User: The target is 5-hydroxyisourate hydrolase: MSRLATVSTHVLDVATGKPAAGVRVTLGTRTLETDEQGRIADLSDGGINPGSYRLLFEVGAYFGTTPHLFDTIALELRLDEGRHYHVPLLLAPYSCSTYRGT
The starting antibody Fv is: VH: QVQLVQSGAEVKKPGASVKVSCKASGYLFQHIGFNWMRQAPGQGLEWMGWILVYGGSTTYADKFQGRVTFTLDTSISTAYMELSRLRSDDTAVYYCARTDLEDENPESSTIWGQGTLVTVSS VL: DVVMTQSPLSLPVTLGQPASISCRSSQSLLYSPDIWDLHWYLQKPGQSPQLLIYEASNRASGVPDRFSGSGSGTDFTLKISRVEAEDVGVYYCMQHDEFWFTFGQGTKLEIK

A model of the two together, with the target as the first chain:
């Protein structure tokens, strides 16, 4: 019996020290926007099959006319069955960091 | 256990400044950020702001904007809060608290310092 | 910004009686499926806040089973089935995810 994987994210604008709201984030074919606290609690629509997925952050539109390097940031994830993956993004115009959350 | 150890109690005169330290065990960059709170005698907790470890960006509560500064010293895993132009109503216990990026246990990933009493008196 | 509102702010209770504290947030506190970024802390006199309940309903280590938490979305409740003298203090509901903390005004529990 294959258990589904789940995915969440949280985007923080480290240049301003504030949540990055309105960032479009895509996991597979599902696209959502970060809320006013910079969160998407469920990118996986309650669960997706284990496997390899691209997590894509459309950060260029977020920065707009502010000078920036990144248009999109893509992470290739391996999702195991029965696991939750919190994948935050610390975002600046010319740098980014991500880490495994709880 | 991981702990936050704050500097000792201070007595200051009005108009002076105080700098409170908050030393974290472990590697500084495993902490996402440090919050600073205070609690005046008989009052509830009051959020003063926070500093993001990555990049050092700060957010200050409006009440403290212009009087408070948060800094980090990565070499000794220590966060600092400096409050200037002290008044008697700044007398309070000051707390730091932080969240650990690499601790997957929700019970231990967020911890508080023991508090630092700052007394402002003539 | 998330605003957290506790009720009541003052809670006098007779020893041995139950107590209940409500917390409402201005936005959903959903962190991940079925996991809430809502935690209850007790600040005893002269001490820093100590964790009681994490993720809405899980008791922290060493917390007596007379404490329980429940709720979802924007509405959360802390219950004490039988109040004891050691339960005196100020209770806070808090969100302390990856960014800055937000928390309620506190509920002062006193023995009457």
């Amino acid at each position: 019996m294959s258990r589904l994987a789940t995915v969440s994210t949280h985007v923080l604008d480290v240049a301003t020290g504030k949540p990055a709201a309105g960032v479009r984030v895509t996991l597979g074919t599902r696209t959502l926007e970060t809320d006013e606290q910079g969160r998407i609690a469920d990118l996986s629509d309650g669960g997706i099959n284990p496997g390899s997925y691209r997590l894509l952050f459309e950060v260029g539109a977020y920065f707009g006319t502010t000078p920036h390097l990144f248009d999109t940031i893509a992470l290739e994830l391996r999702l195991d069955e029965g696991r939750h993956y919190h994948v935050p993004l610390l975002l600046a115009p010319y740098s980014c960091s991500t880490y495994r959350g709880t | 256990q991981v702990q936050l150890v704050q500097s000792g109690a201070e007595v200051k005169k009005p108009g002076a400044s105080v700098k409170v330290s908050c030393k974290a065990s472990g590697y500084l960059f495993q902490h996402i950020g440090f919050n600073w709170m205070r609690q005046a005698p008989g009052q509830g907790l009051e959020w003063m702001g926070w500093i993001l470890v990555y990049g050092g960006s700060t957010t200050y509560a409006d009440k403290f904007q212009g009087r408070v500064t948060f800094t980090l010293d990565t070499s000794i895993s220590t966060a600092y809060m400096e409050l200037s132009r002290l008044r008697s109503d700044d007398t309070a216990v000051y707390y730091c608290a932080r969240t650990d990026l690499e601790d997957e246990n929700p019970e231990s990933s967020t911890i508080w310092g023991q508090g630092t009493l700052v007394t402002v008196s003539s | 910004d998330v605003v957290m509102t506790q009720s009541p702010l003052s809670l006098p209770v007779t020893l041995g009686q139950p107590a209940s504290i409500s917390c409402r947030s201005s936005q959903s506190l959903l962190y991940s499926p079925d996991i809430w970024d809502l935690h209850w802390y007790l600040q005893k006199p002269g001490q820093s806040p100590q964790l009681l309940i994490y993720e809405a309903s899980n008791r922290a280590s060493g917390v007596p089973d007379r404490f329980s938490g429940s709720g979802s979305g924007t509405d959360f409740t802390l219950k004490i089935s039988r109040v004891e003298a050691e339960d005196v203090g100020v209770y806070y509901c808090m969100q302390h995810d990856e960014f800055w903390f937000t928390f309620g005004q506190g509920t002062k529990l006193e023995i009457k």
Where do they meet?

Model: On the target's strands and neighboring loops. Binder residues carry H: (heavy) or L: (light), target residues have no prefix, and numbering is sequential along each chain. The heavy chain reaches L12, V14, S95, Y99 and R100, while the light chain covers H10, P19, R39, H84, H86 and their surroundings. All structures, and all gains or losses in binding, are computed rather than measured.

User: Round 1 swaps H to F at position H:31, D to E at H:103 and T to V at H:110. H:D103 grazes T102, and the other two have no lasting contact. Tighter, looser or the same?

Model: Tighter, by prediction, so this becomes the running best. H:F31, in CDR-H1, rests against L90 and Y99, while contacts at the two CDR-H3 positions are unchanged. Covering that hydrophobic patch is a plausible cause, though no swap is tested alone.

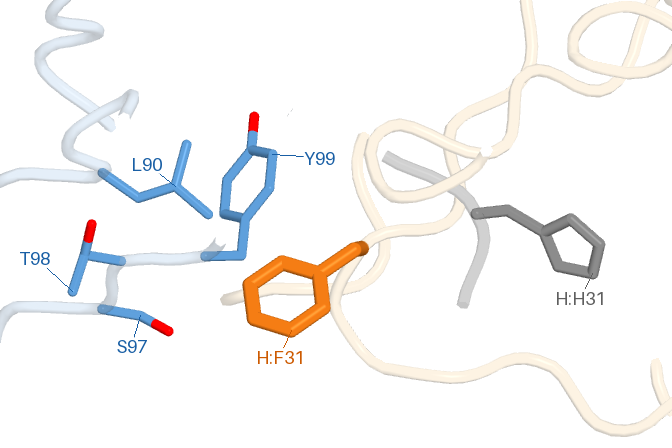
H to F at H:31, with the old side chain gray, the new one orange, and target L90, S97, T98 and Y99 blue. These views use one predicted model apiece and draw its polar contacts as dashes; the description keeps to bonds found in a majority of the models.

User: Round 2 swaps S to N at H:57 and Y to N at L:31. The serine hydrogen-bonds to the V14 backbone, the tyrosine to H86 and T102. Can I order this without worrying about losing binding?

Model: No, predicted binding drops sharply, and the running best stays. No reliable pose emerges. Asparagine may be too small to replace the CDR-L1 ring, or may misplace the CDR-H2 hydrogen bond.

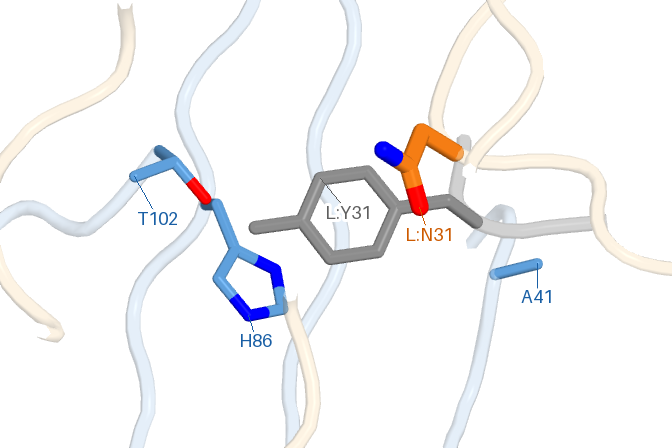
Y to N at L:31, with target A41, H86 and T102.

User: Round 3 swaps P to G at L:33, a CDR-L1 residue lying against T6 and D42. Is it expected to bind less well than the running best?

Model: Yes, weaker binding is predicted, so proline stays. The binder sits differently, and glycine only brushes E36. Proline's ring probably supplies both a contact surface and a rigid loop, and glycine offers neither.

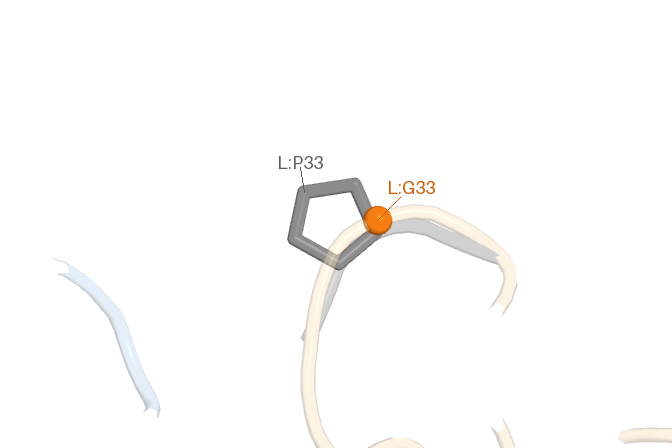
P to G at L:33, with no target residue near enough to draw.

User: Round 4 swaps E to F at H:102, L to V at L:30 and E to K at L:98. H:E102 touches Y99, L:L30 touches A41, and L:E98 hydrogen-bonds to H10 and lies against R39. Helps, hurts or neutral?

Model: It hurts in the prediction and is dropped. H:F102 meets L90 and Y99, and L:V30 keeps A41, but L:K98 only skims H10, and H:Y54 and H:L101 lose contacts. A positive lysine near R39 is a reasonable suspect.

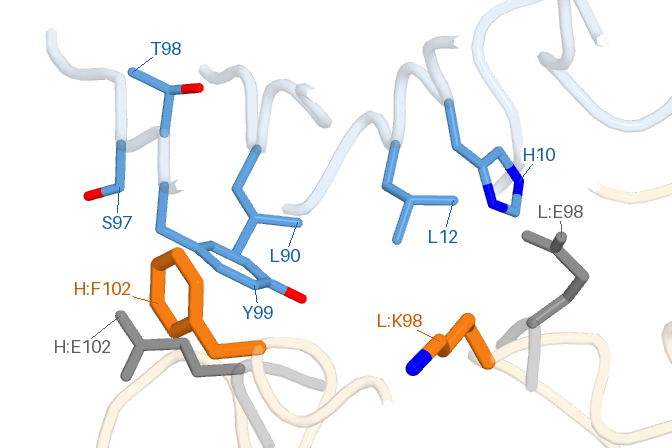
E to F at H:102 and E to K at L:98, with target H10, L12, L90 and Y99.

User: Round 5 swaps P to Y at L:33, H to D at L:96 and W to Q at L:100. The proline meets T6 and D42, the histidine has no regular partner, and the tryptophan covers L12, G17, K18 and P19. Quick question: does it bind better?

Model: No, it is predicted to bind far worse, and nothing is kept. Its placement is too uncertain to read contacts from. Losing the proline and the broad CDR-L3 tryptophan may remove support on both loops.

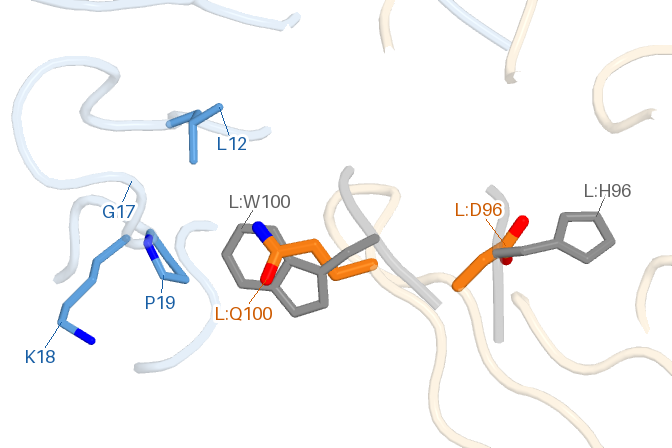
W to Q at L:100 and H to D at L:96, with target L12, G17, K18 and P19.

User: Round 6 swaps F to H at H:31, Y to L at L:31 and P to F at L:33. Their present partners are L90 and Y99, H86 and T102, and T6 and D42, respectively. Does that leave binding intact?

Model: No, modelled binding is badly impaired, so the running best stands. There is no dependable pose. All three swaps disturb contacting residues, and any could be responsible.

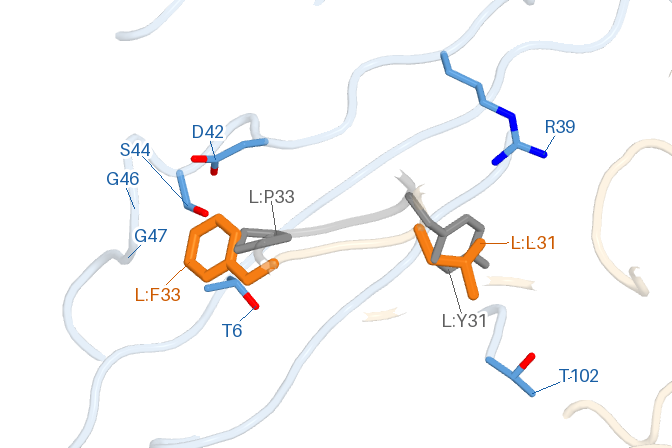
Y to L at L:31 and P to F at L:33, with target T6, R39, D42 and T102.

User: Round 7 swaps I to T at H:32, which has no stable contact, and Y to F at L:31, which leans on and hydrogen-bonds to H86 and T102. What is the verdict?

Model: Tighter, as computed, and both swaps carry forward. L:F31 lies against R39, H86 and T102 without those hydrogen bonds, suggesting that the ring matters more than the hydroxyl. Elsewhere, L:E98 gains a hydrogen bond to Y99, while H:Q30 and H:Y54 lose theirs to S97 and C96. H:T32 still has no partner but could act indirectly.

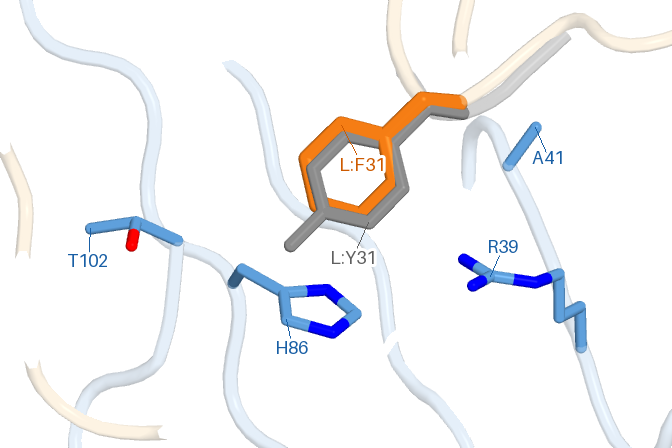
Y to F at L:31, with target R39, A41, H86 and T102.

User: Round 8 tries P to G at L:33 on this new background, where proline still meets T6 and D42. Can I order it without risking binding?

Model: No, binding is expected to fall steeply, and proline is retained. The variant finds no trustworthy pose, which fits the idea that glycine leaves CDR-L1 too flexible.

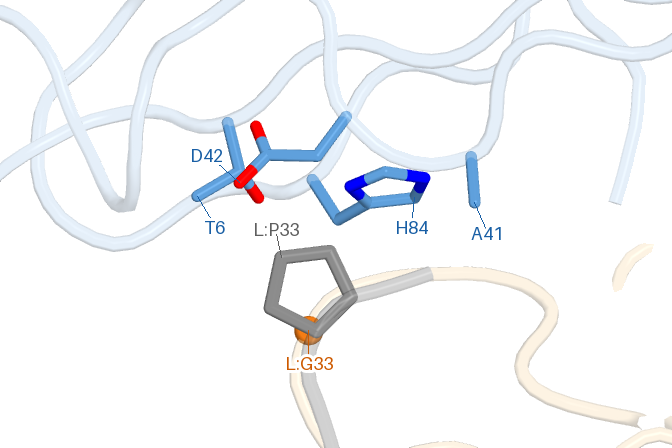
P to G at L:33, with target T6, A41, D42 and H84.

User: Round 9 swaps F to W at L:31, Q to Y at L:95 and W to S at L:100. L:F31 touches R39, H86 and T102, L:Q95 hydrogen-bonds to Q37, and L:W100 covers L12, K18 and P19. Should I expect it to bind less well?

Model: Yes, weaker binding is expected, so these are set aside. L:W31 keeps R39 and H86 but not T102, L:Y95 just grazes Q37 and R39, and L:S100 loses its hold. The salt bridge from L:D97 to R39 also goes. Serine is probably too small for the L12 and P19 surface, and the larger rings may crowd R39.

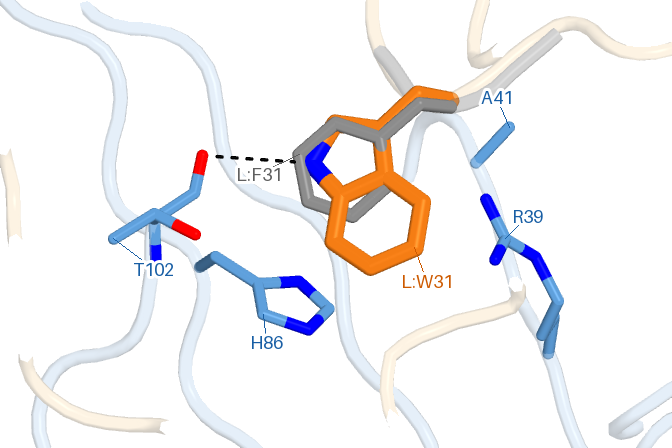
F to W at L:31, with target R39, A41, H86 and T102.

User: Round 10 swaps Q to S at H:30, which brushes S97, and E to Y at H:102, which rests on Y99. How does it rate?

Model: It hurts predicted binding, and neither is kept. H:S30 has no lasting contact, H:Y102 still meets Y99, and L:E98 settles against H10. These small shifts don't clearly explain the loss.

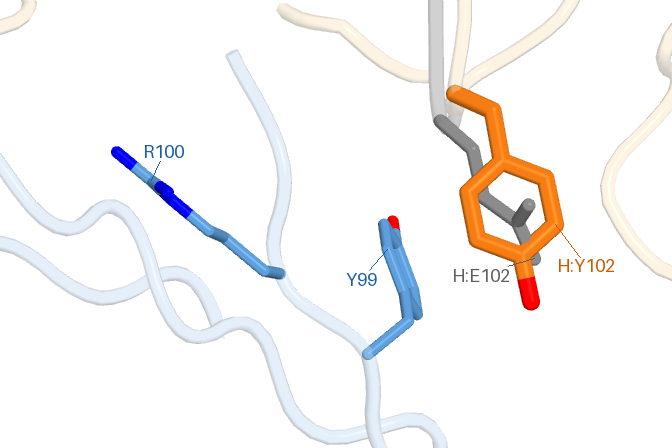
E to Y at H:102, with target Y99 and R100.

User: Round 11 swaps G to L at H:55, L to A at L:29 and H to N at L:96. None of the old residues consistently touches the target. Does this make it bind better?

Model: Yes, computed binding goes up, giving a new running best. H:L55 lightly touches V14, A92 and S95, and its neighbor H:Y54 now lies against C96 and regains the hydrogen bond to its backbone. L:A29 and L:N96 stay out of contact. Leucine may steady CDR-H2, though its share can't be separated.

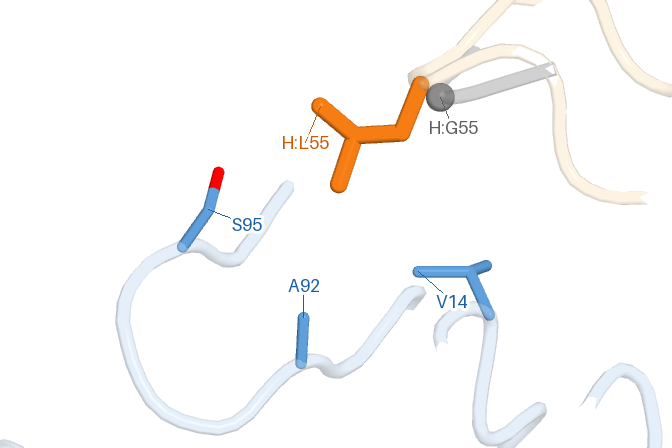
G to L at H:55, with target V14, A92 and S95.

User: Round 12 applies P to G at L:33 to that design, with proline again beside T6 and D42. Is binding left intact?

Model: No, it is severely impaired in the prediction, and the swap is discarded. Glycine merely skims A41, and H:T59 loses its packing against G17. A change on the other chain suggests that the proline helps seat the whole Fv.

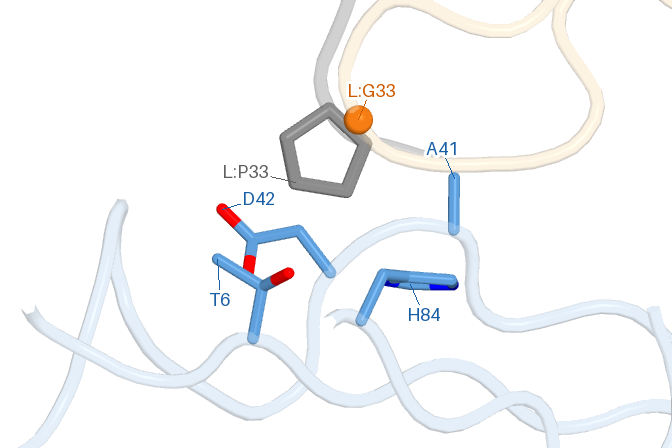
P to G at L:33, with target T6, A41, D42 and H84.

User: Round 13 swaps F to Y at H:31, G to Y at H:33 and L to G at H:55. The phenylalanine covers L90 and Y99, the glycine has no regular partner, and the leucine grazes V14, A92 and S95. Tighter, looser or the same?

Model: Much looser, as modelled, so the running best holds. H:Y31 keeps its partners and adds a hydrogen bond to S97, while H:Y33 and H:G55 engage nothing. H:Y54 loses its hydrogen bonds to S95 and C96. A slacker CDR-H2, or new bulk in CDR-H1, could be displacing it.

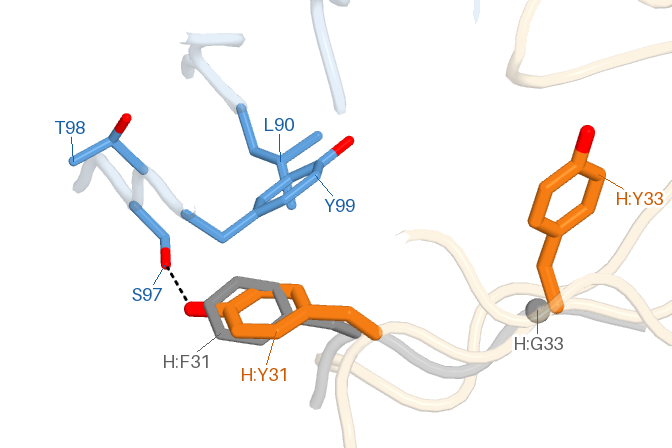
F to Y at H:31 and G to Y at H:33, with target L90, S97, T98 and Y99.

User: Round 14 swaps F to S at H:29, a CDR-H1 residue without a stable target contact. Can I order it without fear of losing binding?

Model: Yes, binding is predicted to improve, and it joins the running best. Serine makes no lasting contact either, so contacts don't explain the gain. An effect on loop shape is possible.

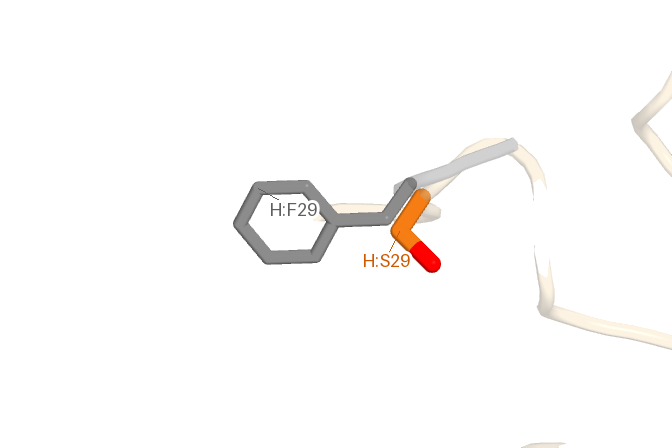
F to S at H:29, with no target residue near enough to draw.

User: Round 15 swaps L to G at H:55, V to I at H:110 and F to Y at L:31. H:L55 brushes V14, A92 and S95, H:V110 has no partner, and L:F31 meets H86 and T102. Would this variant be expected to bind less well?

Model: Yes, far weaker binding is predicted, and none of the swaps carries forward. H:G55 and H:I110 are out of contact, and L:Y31 meets R39 and H86 but not T102. H:T59 loses its packing with G17, and L:Q27 its hydrogen bond to E36. Both returns to H:G55 accompany large losses, which points toward that position without proving it.

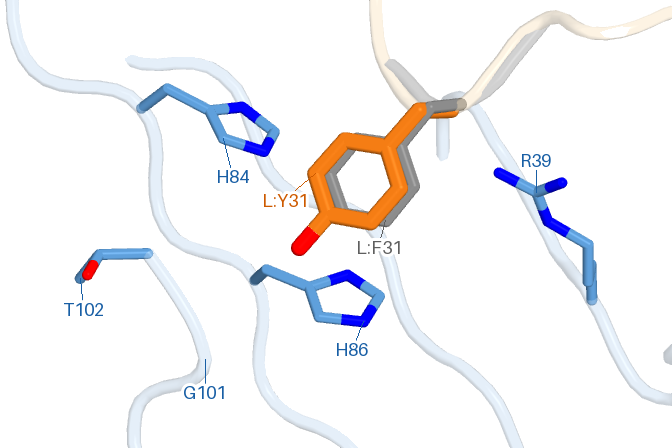
F to Y at L:31, with target R39, H84, H86 and T102.

User: Round 16 swaps E to Y at H:102, F to Y at L:31 and S to E at L:32. The glutamate touches Y99, the phenylalanine H86 and T102, and the serine H84. Helps, hurts or neutral?

Model: It hurts, by prediction, leaving the running best unchanged. L:E32 adds a hydrogen bond to H84 and L:Y31 keeps its partners, but H:Y102 only grazes Y99 and R100, and L:P33 loses D42. The lost packing may outweigh the new bond.

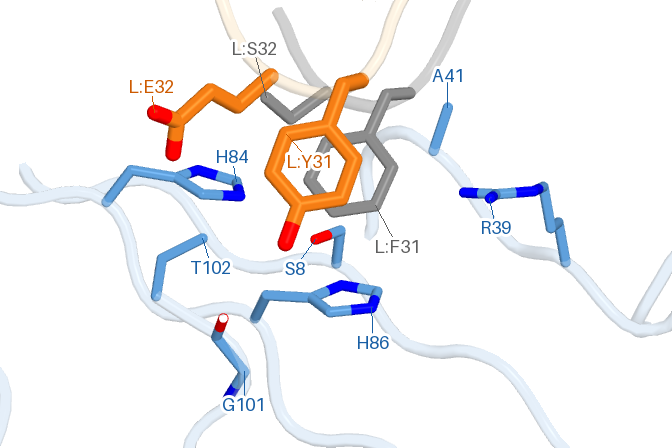
F to Y at L:31 and S to E at L:32, with target R39, H84, H86 and T102.

User: Which design comes out best overall?

Model: The one from round 14, which carries the swaps of rounds 1, 7, 11 and 14. It is predicted to bind far better than the start, with a confidently modelled interface.
Its sequence is: VH: QVQLVQSGAEVKKPGASVKVSCKASGYLSQFTGFNWMRQAPGQGLEWMGWILVYLGSTTYADKFQGRVTFTLDTSISTAYMELSRLRSDDTAVYYCARTDLEEENPESSVIWGQGTLVTVSS VL: DVVMTQSPLSLPVTLGQPASISCRSSQSALFSPDIWDLHWYLQKPGQSPQLLIYEASNRASGVPDRFSGSGSGTDFTLKISRVEAEDVGVYYCMQNDEFWFTFGQGTKLEIK

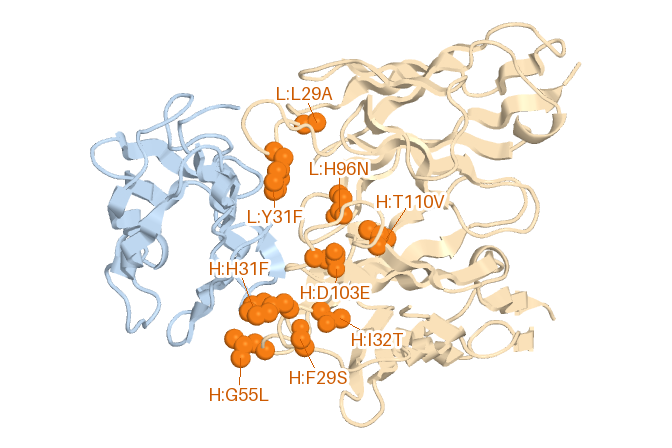
The whole final complex, with the target pale blue, the binder pale orange, and side chains that differ from the start as orange spheres.

User: What does this target want from a binder?

Model: The predictions favor rings over its exposed side chains: H:F31 on L90 and Y99, L:F31 on H86 and T102, and L:W100 on L12 and P19. H:W50 and L:F99 also cover L12, though neither is varied. In CDR-H2, they favor leucine at H:55 beside H:Y54, which hydrogen-bonds to S95 and C96, and a small H:S57 at the V14 backbone. Acidic side chains suit the polar region, with L:D37 and L:D97 pairing with R39, and L:E98 bonding to H10, H86 and Y99.

The clearest preferences come from single swaps: proline over glycine at L:33, and serine over phenylalanine at H:29. Less certainly, because the swaps come in groups, the predictions argue against glycine at H:55, lysine at L:98, smaller polar residues at L:100, aromatics at H:102 or L:33, and giving up the plain phenyl ring at L:31.